# Mutating a nanobody against a VOC domain-containing protein

A methionine sits at the end of a helix in our target, a VOC domain-containing protein. Its flexible, sulfur-bearing side chain is oily, while the lysine just before it is charged. What should a nanobody offer a surface of such mixed character?

The target: MAKLNHIGIYVKNLEKSLAFYDEVFGFKVIHTFTSGEAKMSMIDIGGGVLELIQRPGSPAAPPDGNWCHMAIHDPQFDETLDKIEKMGFATRKITIPDGNRLCFFSDPDGHVIEIMEKGI

The starting nanobody: QVQLQESGGGLVQAGGSLRLSCAASGSVSGITGMGWYRQAPGKQREFVAISLRKAGIYAGSVKGRFTISRDNAKNTVYLQMNSLEPEDTAVYYCNVEQGVRDYWGQGTQVTVSA

The predicted pose of the binder on its target:
């Protein structure tokens, strides 16, 4: 049966993005490989895989086209939020009616990330 | 347009230290990242460190030895390089990120002798 394997995002510099995701979330590299001029690393994001793709001309995320994002349930919500804010990232915080706290910020390439105190 | 002025390179013995500086001028509003890449002879340019807003992010090979800092009032980024090794020998390029645009310095040579 069909299952989600991974989600790929384009990055300008693979090493920089790996350092960012390790610093913020502690995400570990599973596998690094090349295909033509592209370099890719698969990172374990806790129940899924994010593929970081560096290729010539890798695009930044569109500035005004934030119609998608990655949402991570983070049981250490307060600690991660504190780290993001101390790192100086702009955040948009929301508490939804059931009391679940959310925070939106962007990775170095403009990909929107949401952290959630509670899962769905 | 952003103009970059780099300084601080040179020759040093292994185990020594150097401090690189890069000052940004011109249209500096909206700078989000200031940092450094390096290129050794015959190699591709590689990431060293970047100050993203207030956070320093480092390549694994320099973490613990290099410290990035910046003075936002002067739009200047600094790279303190300690415990230098011959493998750190390269041309170091300042990089400034402003939205989707990148600006690059002319490069400064760092040479670490055994």
């Amino acid at each position: 049966m069909a299952k989600l394997n991974h989600i790929g995002i384009y990055v300008k510099n693979l090493e920089k993005s790996l350092a960012f995701y390790d610093e913020v979330f502690g995400f570990k590299v599973i596998h690094t490989f090349t295909s033509g001029e592209a370099k890719m690393s698969m990172i374990d994001i806790g129940g899924g895989v994010l593929e970081l793709i560096q290729r010539p001309g890798s695009p930044a995320a569109p500035p005004d086209g934030n119609w998608c994002h990655m949402a991570i349930h983070d049981p250490q919500f307060d600690e991660t939020l504190d780290k993001i804010e101390k790192m100086g990232f702009a955040t948009r915080k929301i508490t939804i009616p059931d009391g679940n706290r959310l925070c939106f910020f962007s990775d170095p390439d403009g990909h929107v990330i949401e952290i959630m105190e509670k899962g769905i | 347009q952003v103009q970059l002025q780099e300084s601080g390179g040179g020759l040093v013995q292994a185990g020594g230290s150097l401090r690189l500086s890069c000052a940004a001028s011109g249209s500096v509003s909206g700078i989000t990242g200031m940092g450094w890449y390096r290129q050794a002879p015959g190699k591709q340019r590689e990431f060293v460190a970047i100050s993203l807003r207030k956070a320093g992010i480092y390549a694994g090979s320099v973490k613990g030895r290099f410290t990035i800092s910046r003075d936002n009032a002067k739009n200047t980024v600094y790279l303190q390089m300690n415990s230098l090794e011959p493998e750190d020998t390269a041309v170091y390029y300042c990089n400034v990120e402003q939205g989707v645009r990148d600006y690059w310095g002319q490069g400064t040579q760092v040479t670490v002798s055994a």

All structures and outcomes here are computed predictions, and none has been checked by experiment. Residues are numbered sequentially along each chain, with no antibody numbering scheme. Each trial mutates the parent, meaning the best binder so far. The starting design has no reliably predicted position on the target, so we begin without knowing what its three binding loops, the CDRs, touch.

## Trial 1: I50R and L52W

In CDR2, Ile50 becomes a charged arginine and Leu52 a bulky tryptophan. What is this pair likely to do to binding?

Prediction: Likely diminish it.

The variant has no dependable placement either, so contacts cannot explain the loss. We keep the starting design.

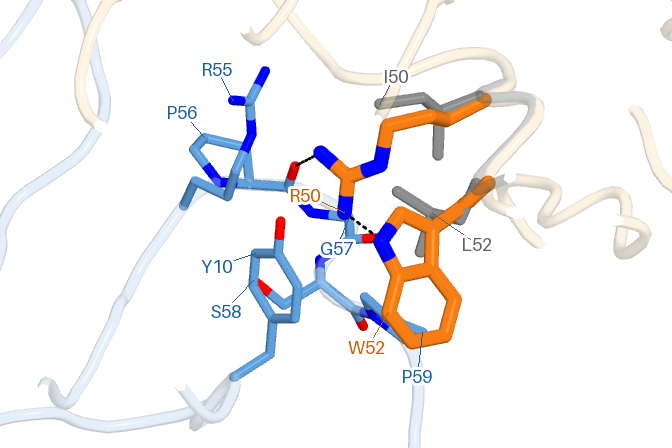
I50R and L52W with target Tyr10, Arg55 and Pro56, the parent overlaid on the new pose; old side chains are gray, new ones orange and target residues blue. The close-ups each come from a single predicted structure, whose polar contacts are dashed; the text follows the consensus of the predictions, so the two can differ.

## Trial 2: I50Y and D102T

Ile50 now becomes tyrosine, while Asp102 in CDR3 gives up its charge to become threonine. Would you expect this to help the binder engage the target?

Prediction: No, engagement seems unaffected.

The binding geometry remains uncertain, and neither mutation is kept.

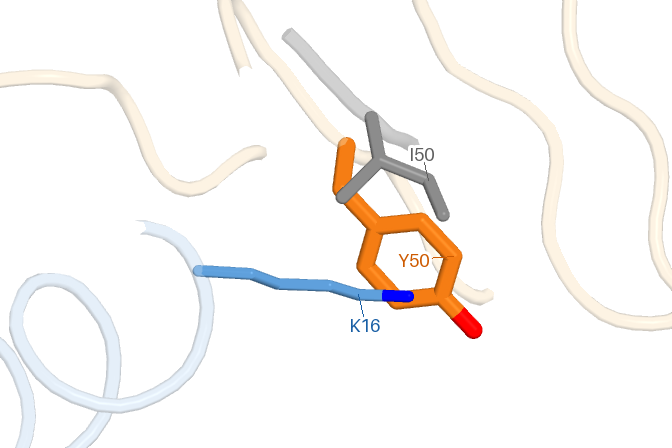
I50Y with target Lys16.

## Trial 3: I50Y and L52I

The same tyrosine is paired with isoleucine in place of Leu52, which moves a side-chain branch closer to the backbone. Does this leave binding intact?

Prediction: Yes, essentially untouched.

There is still no trustworthy interface to inspect, and the parent stays.

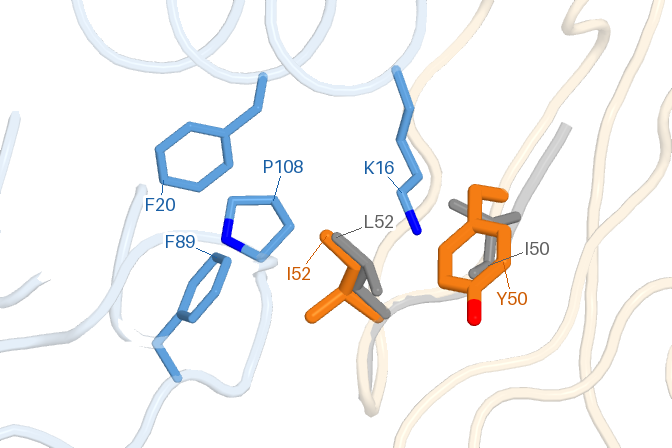
I50Y and L52I with target Lys16, Phe20, Phe89 and Pro108.

## Trial 4: A55F and D102T

Little Ala55 in CDR2 grows into phenylalanine, and Asp102 again becomes threonine. Can you tell me whether binding gets worse or better?

Prediction: Worse, most likely.

With two mutations and no settled pose, we cannot assign the blame. Both are dropped.

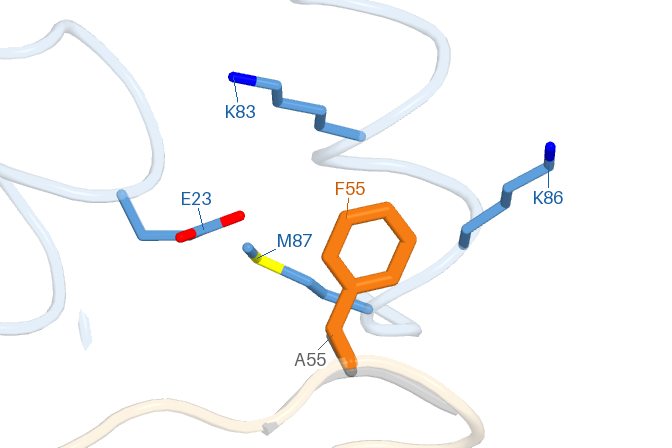
A55F with target Glu23, Lys83, Lys86 and Met87, the parent overlaid on the new pose.

## Trial 5: D102T

Here threonine replaces the binder's Asp102 with nothing else changed. Does that leave binding better or worse than the parent's?

Prediction: Worse.

The acidic side chain may be useful, though no reliable contacts show why, and it stays. Notice that D102T could account for the loss in trial 4, so we should not convict Phe55.

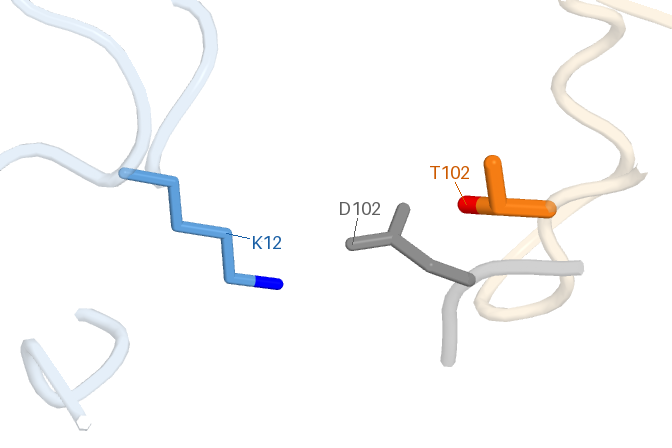
D102T with target Lys12.

## Trial 6: I50V and D102Y

The binder's Ile50 shrinks to valine, and Asp102 becomes tyrosine. What are these mutations likely to do to binding?

Prediction: Likely diminish it.

Losing the acid is again a possible cause, but the pose is unresolved and Val50 may contribute. Neither is kept.

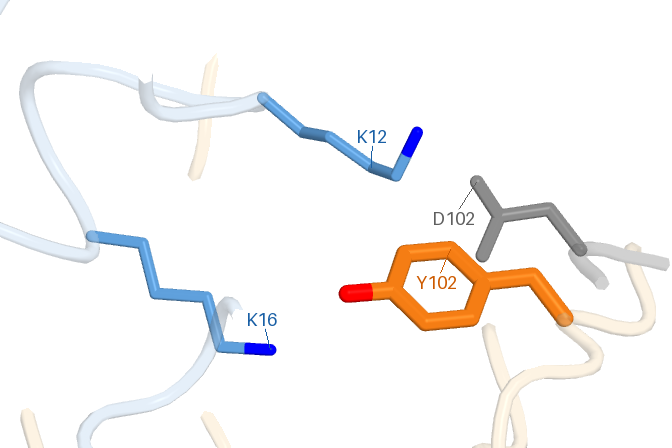
D102Y with target Lys12 and Lys16.

## Trial 7: I50L, L52R, A55S and I57G

Across CDR2, Ile50 becomes leucine, Leu52 arginine, Ala55 serine and Ile57 glycine. Would you expect this more polar loop to help engagement?

Prediction: No, it should hinder it.

Removing hydrophobic surface may be costly, although we have no credible complex to check that against. The parent stands.

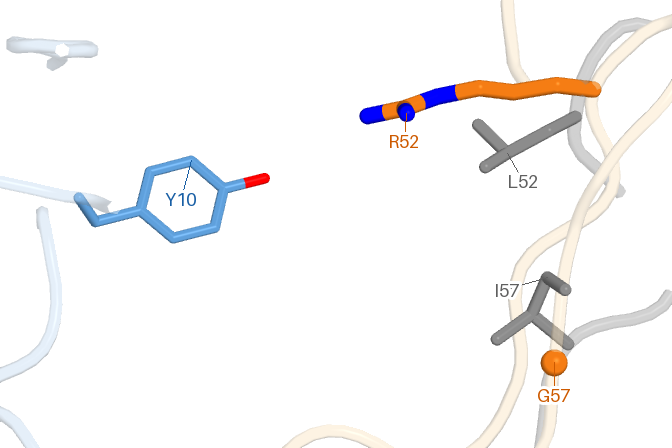
L52R and I57G with target Tyr10, the parent overlaid on the new pose.

## Trial 8: L52V and I57G

The binder's Leu52 is trimmed to valine, and Ile57 loses its side chain altogether. Does this leave binding intact?

Prediction: No, it impairs binding.

Again the loop has less nonpolar bulk, and again the placement is too uncertain to confirm that as the cause. The starting design remains the parent.

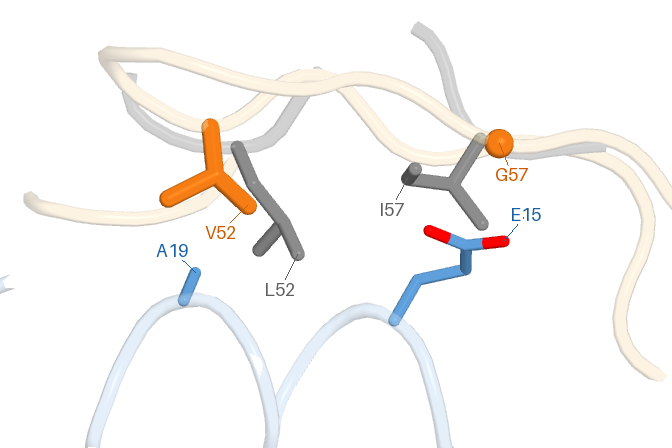
L52V and I57G with target Glu15 and Ala19, the parent overlaid on the new pose.

## Trial 9: L52Y and K54E

In CDR2, Leu52 becomes tyrosine, and Lys54 reverses its charge to become glutamate. Can you say whether binding gets worse or better?

Prediction: Far better, most likely.

A well-defined pose now emerges. Tyr52 lies against target Met87 and Phe89, while Glu54 only grazes target Lys86. An aromatic ring suits both methionine sulfur and another ring, which makes tyrosine a plausible cause, but this trial cannot separate it from the charge reversal. Both mutations enter the parent.

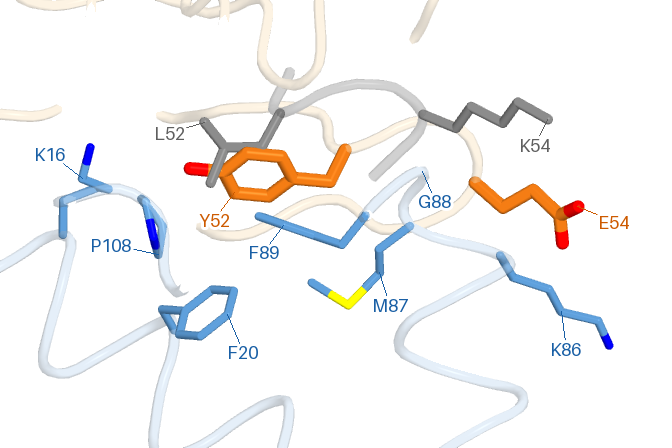
L52Y and K54E with target residues including Lys86, Met87 and Phe89.

## Trial 10: A55I

The binder's Ala55, which rests against target Met87, becomes isoleucine. Does this leave binding better or worse than the parent's?

Prediction: Better.

Ile55 keeps the contact with Met87 and also reaches target Glu23. The larger side chain probably buries more surface, since even glutamate offers a nonpolar stem. A55I is carried forward.

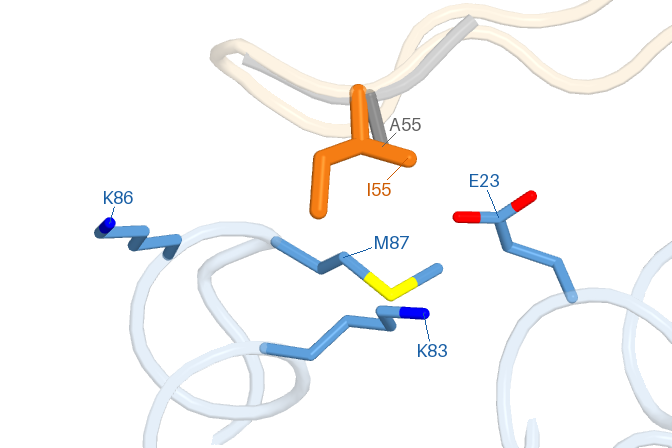
A55I with target Glu23, Lys83, Lys86 and Met87.

## Trial 11: Y52L and A59S

Tyr52, in contact with target Met87 and Phe89, returns to leucine. Also in CDR2, Ala59, which leans on target Glu15, becomes serine. What is the likely effect on binding?

Prediction: It likely weakens.

Leu52 meets the same partners, but Ser59 hardly reaches Glu15. The binder's Tyr37 leaves target Asn13, and its Gly60 and Val100 lose backbone hydrogen bonds to target Glu15 and Lys12, respectively.

In exchange, binder Glu54 and Ile55 engage target Lys86, and binder Lys63 forms a salt bridge with target Asp22. The nanobody seems to shift into a poorer fit, and either mutation could be responsible. We keep the parent.

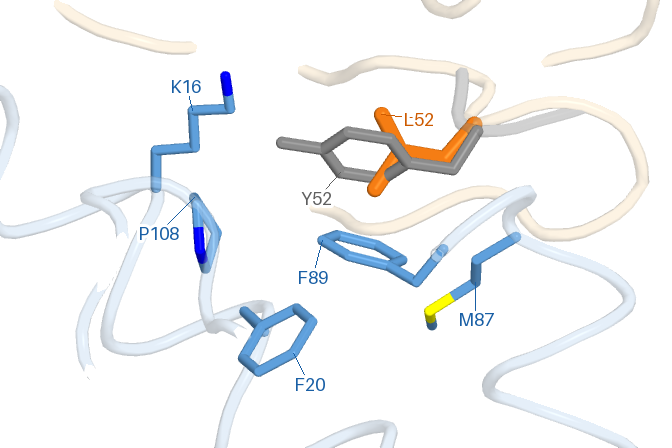
Y52L with target Lys16, Phe20, Met87, Phe89 and Pro108.

## Trial 12: Y52R

Only Tyr52 changes, with arginine replacing the ring that sits on target Met87 and Phe89. Would you expect this to help engagement?

Prediction: No, it should hinder it severely.

Arg52 touches both residues and even adds a hydrogen bond to the Met87 backbone. The contacts with target Lys86 and Asp22 from trial 11 reappear. However, binder Tyr37 leaves target Asn13, and target Lys12 loses both its hydrogen bond with binder Val100 and its salt bridge with binder Asp102.

This single mutation shows that position 52 matters in its own right. A charge probably pays heavily for shedding water in such an oily patch. Tyrosine stays.

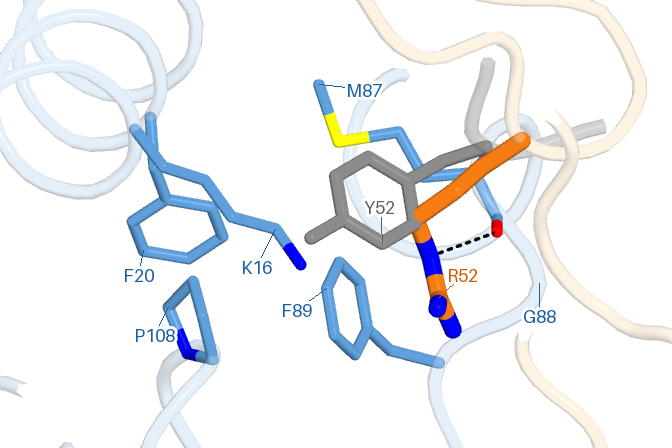
Y52R with target residues including Met87, Gly88 and Phe89.

## Trial 13: T32S, Y52E, G99V and V100A

Thr32 in CDR1 and Gly99 in CDR3, which skim target Gly88 and Pro108 respectively, become serine and valine. Tyr52, on target Met87 and Phe89, becomes glutamate. Val100, which hydrogen-bonds through its backbone to target Lys12 and touches target Ala60 and Asp109, becomes alanine. Does binding survive intact?

Prediction: No, it is greatly impaired.

Glu52 retains only Met87, and the other mutated residues make no lasting contact. The gains at target Lys86 and Asp22 recur without rescuing the design. Both a charge at 52 and a loosened CDR3 are plausible causes, and the whole set is dropped.

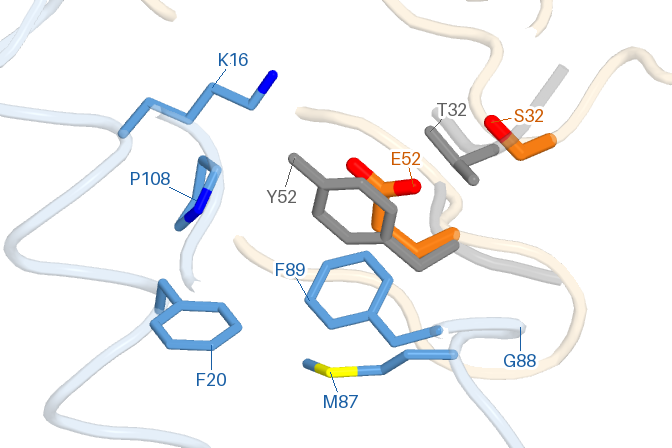
Y52E and T32S with target residues including Met87, Gly88 and Phe89.

## Trial 14: T32N, Y52V, Y58F and G99A

Valine takes Tyr52's place beside target Met87 and Phe89. The binder's Thr32, Tyr58 and Gly99, which lightly brush target Gly88, Ala19 and Pro108, become asparagine, phenylalanine and alanine. Can you tell me whether binding gets worse or better?

Prediction: Much worse, most likely.

The binder can no longer be placed with confidence. Valine may be too small to stand in for the ring, though the accompanying mutations cloud that reading. The parent is unchanged.

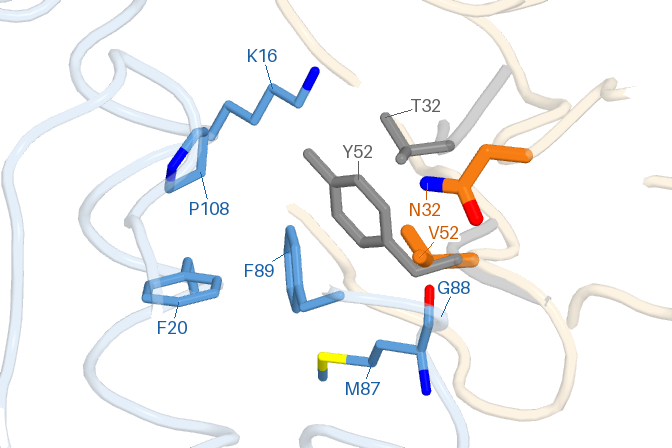
Y52V and T32N with target residues including Met87, Gly88 and Phe89.

## Trial 15: D102E

The binder's Asp102 forms a salt bridge with target Lys12. Does lengthening it by one carbon, to glutamate, leave binding better or worse?

Prediction: Neither; binding looks about equal.

Glu102 lies against Lys12 without the salt bridge. Perhaps a nearby negative charge is enough, which would fit the loss with threonine alone, although I50Y would then have masked that loss in trial 2. The parent keeps aspartate.

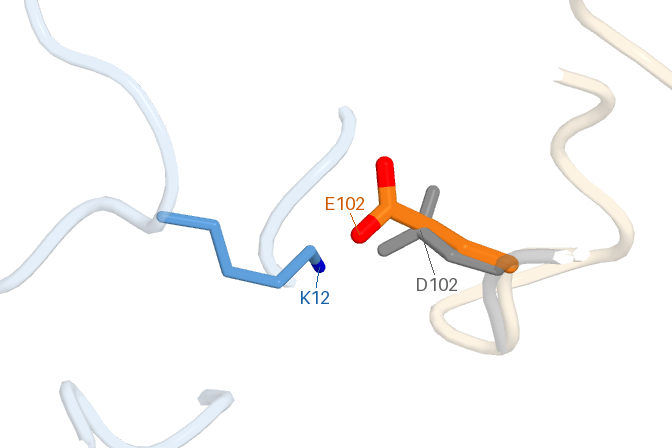
D102E with target Lys12.

## Trial 16: R53G, I57L, R101N and D102E

In CDR2, Arg53, lying across target Lys86, Met87 and Gly88, becomes glycine, and Ile57, against target Ala19, Phe20 and Glu23, becomes leucine. In CDR3, Arg101, with no stable partner, becomes asparagine, and Asp102, paired with target Lys12, becomes glutamate. Would you expect these to help engagement?

Prediction: Yes, they should help.

Gly53 and Glu54 now form backbone-to-backbone hydrogen bonds with target Met87 and Lys86, respectively. Leu57 keeps isoleucine's partners, Asn101 remains free of the target, and Glu102 rests on Lys12. Glycine's flexibility may let the loop settle closer, but no single mutation can claim the gain, and D102E alone is neutral. All four are kept.

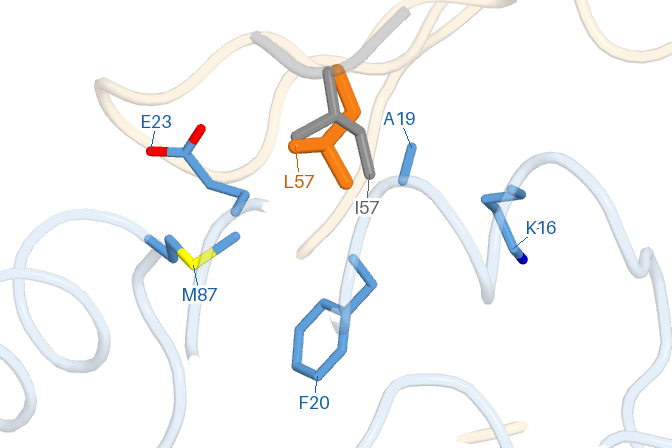
I57L with target Lys16, Ala19, Phe20, Glu23 and Met87.

## L52Y, R53G, K54E, A55I, I57L, R101N and D102E together

Trial 16 gives the best design overall. Its interface is modelled with confidence, and it is predicted to bind far better than the start.

Its sequence: QVQLQESGGGLVQAGGSLRLSCAASGSVSGITGMGWYRQAPGKQREFVAISYGEIGLYAGSVKGRFTISRDNAKNTVYLQMNSLEPEDTAVYYCNVEQGVNEYWGQGTQVTVSA

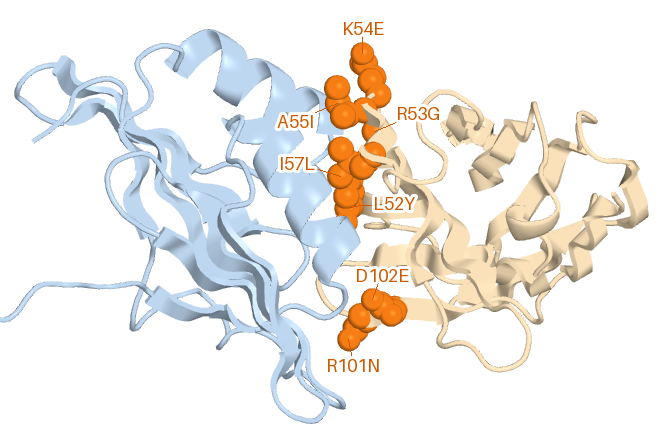
The whole final complex, with the target pale blue, the binder pale orange and side chains that differ from the start as orange spheres.

So what does this target want? The predictions favor a CDR2 that covers the nonpolar surface around target Met87. Binder position 52 does best with tyrosine, whose ring ends up against target Met87, Phe89 and Pro108. Position 55 prefers isoleucine to alanine, and leucine or isoleucine at 57 covers target Ala19, Phe20 and Glu23. Between them, Gly53 and Glu54 supply backbone hydrogen bonds.

A more polar stretch of the target supports this core. Its Lys12 meets binder Val100 and an acidic residue at 102, and its Lys16 forms a salt bridge with binder Glu97 while touching binder Ile50. The framework residues Tyr37, Phe47 and Gly60 hold target Asn13, Glu15 and Lys16.

The predictions argue most directly against arginine at 52 and threonine at 102. More tentatively, because the mutations come in groups, they discourage an acid or a smaller aliphatic residue at 52, glycine at 57, and trimming Val100. They favor keeping the hydrophobic patch covered without giving up the hold on target Lys12.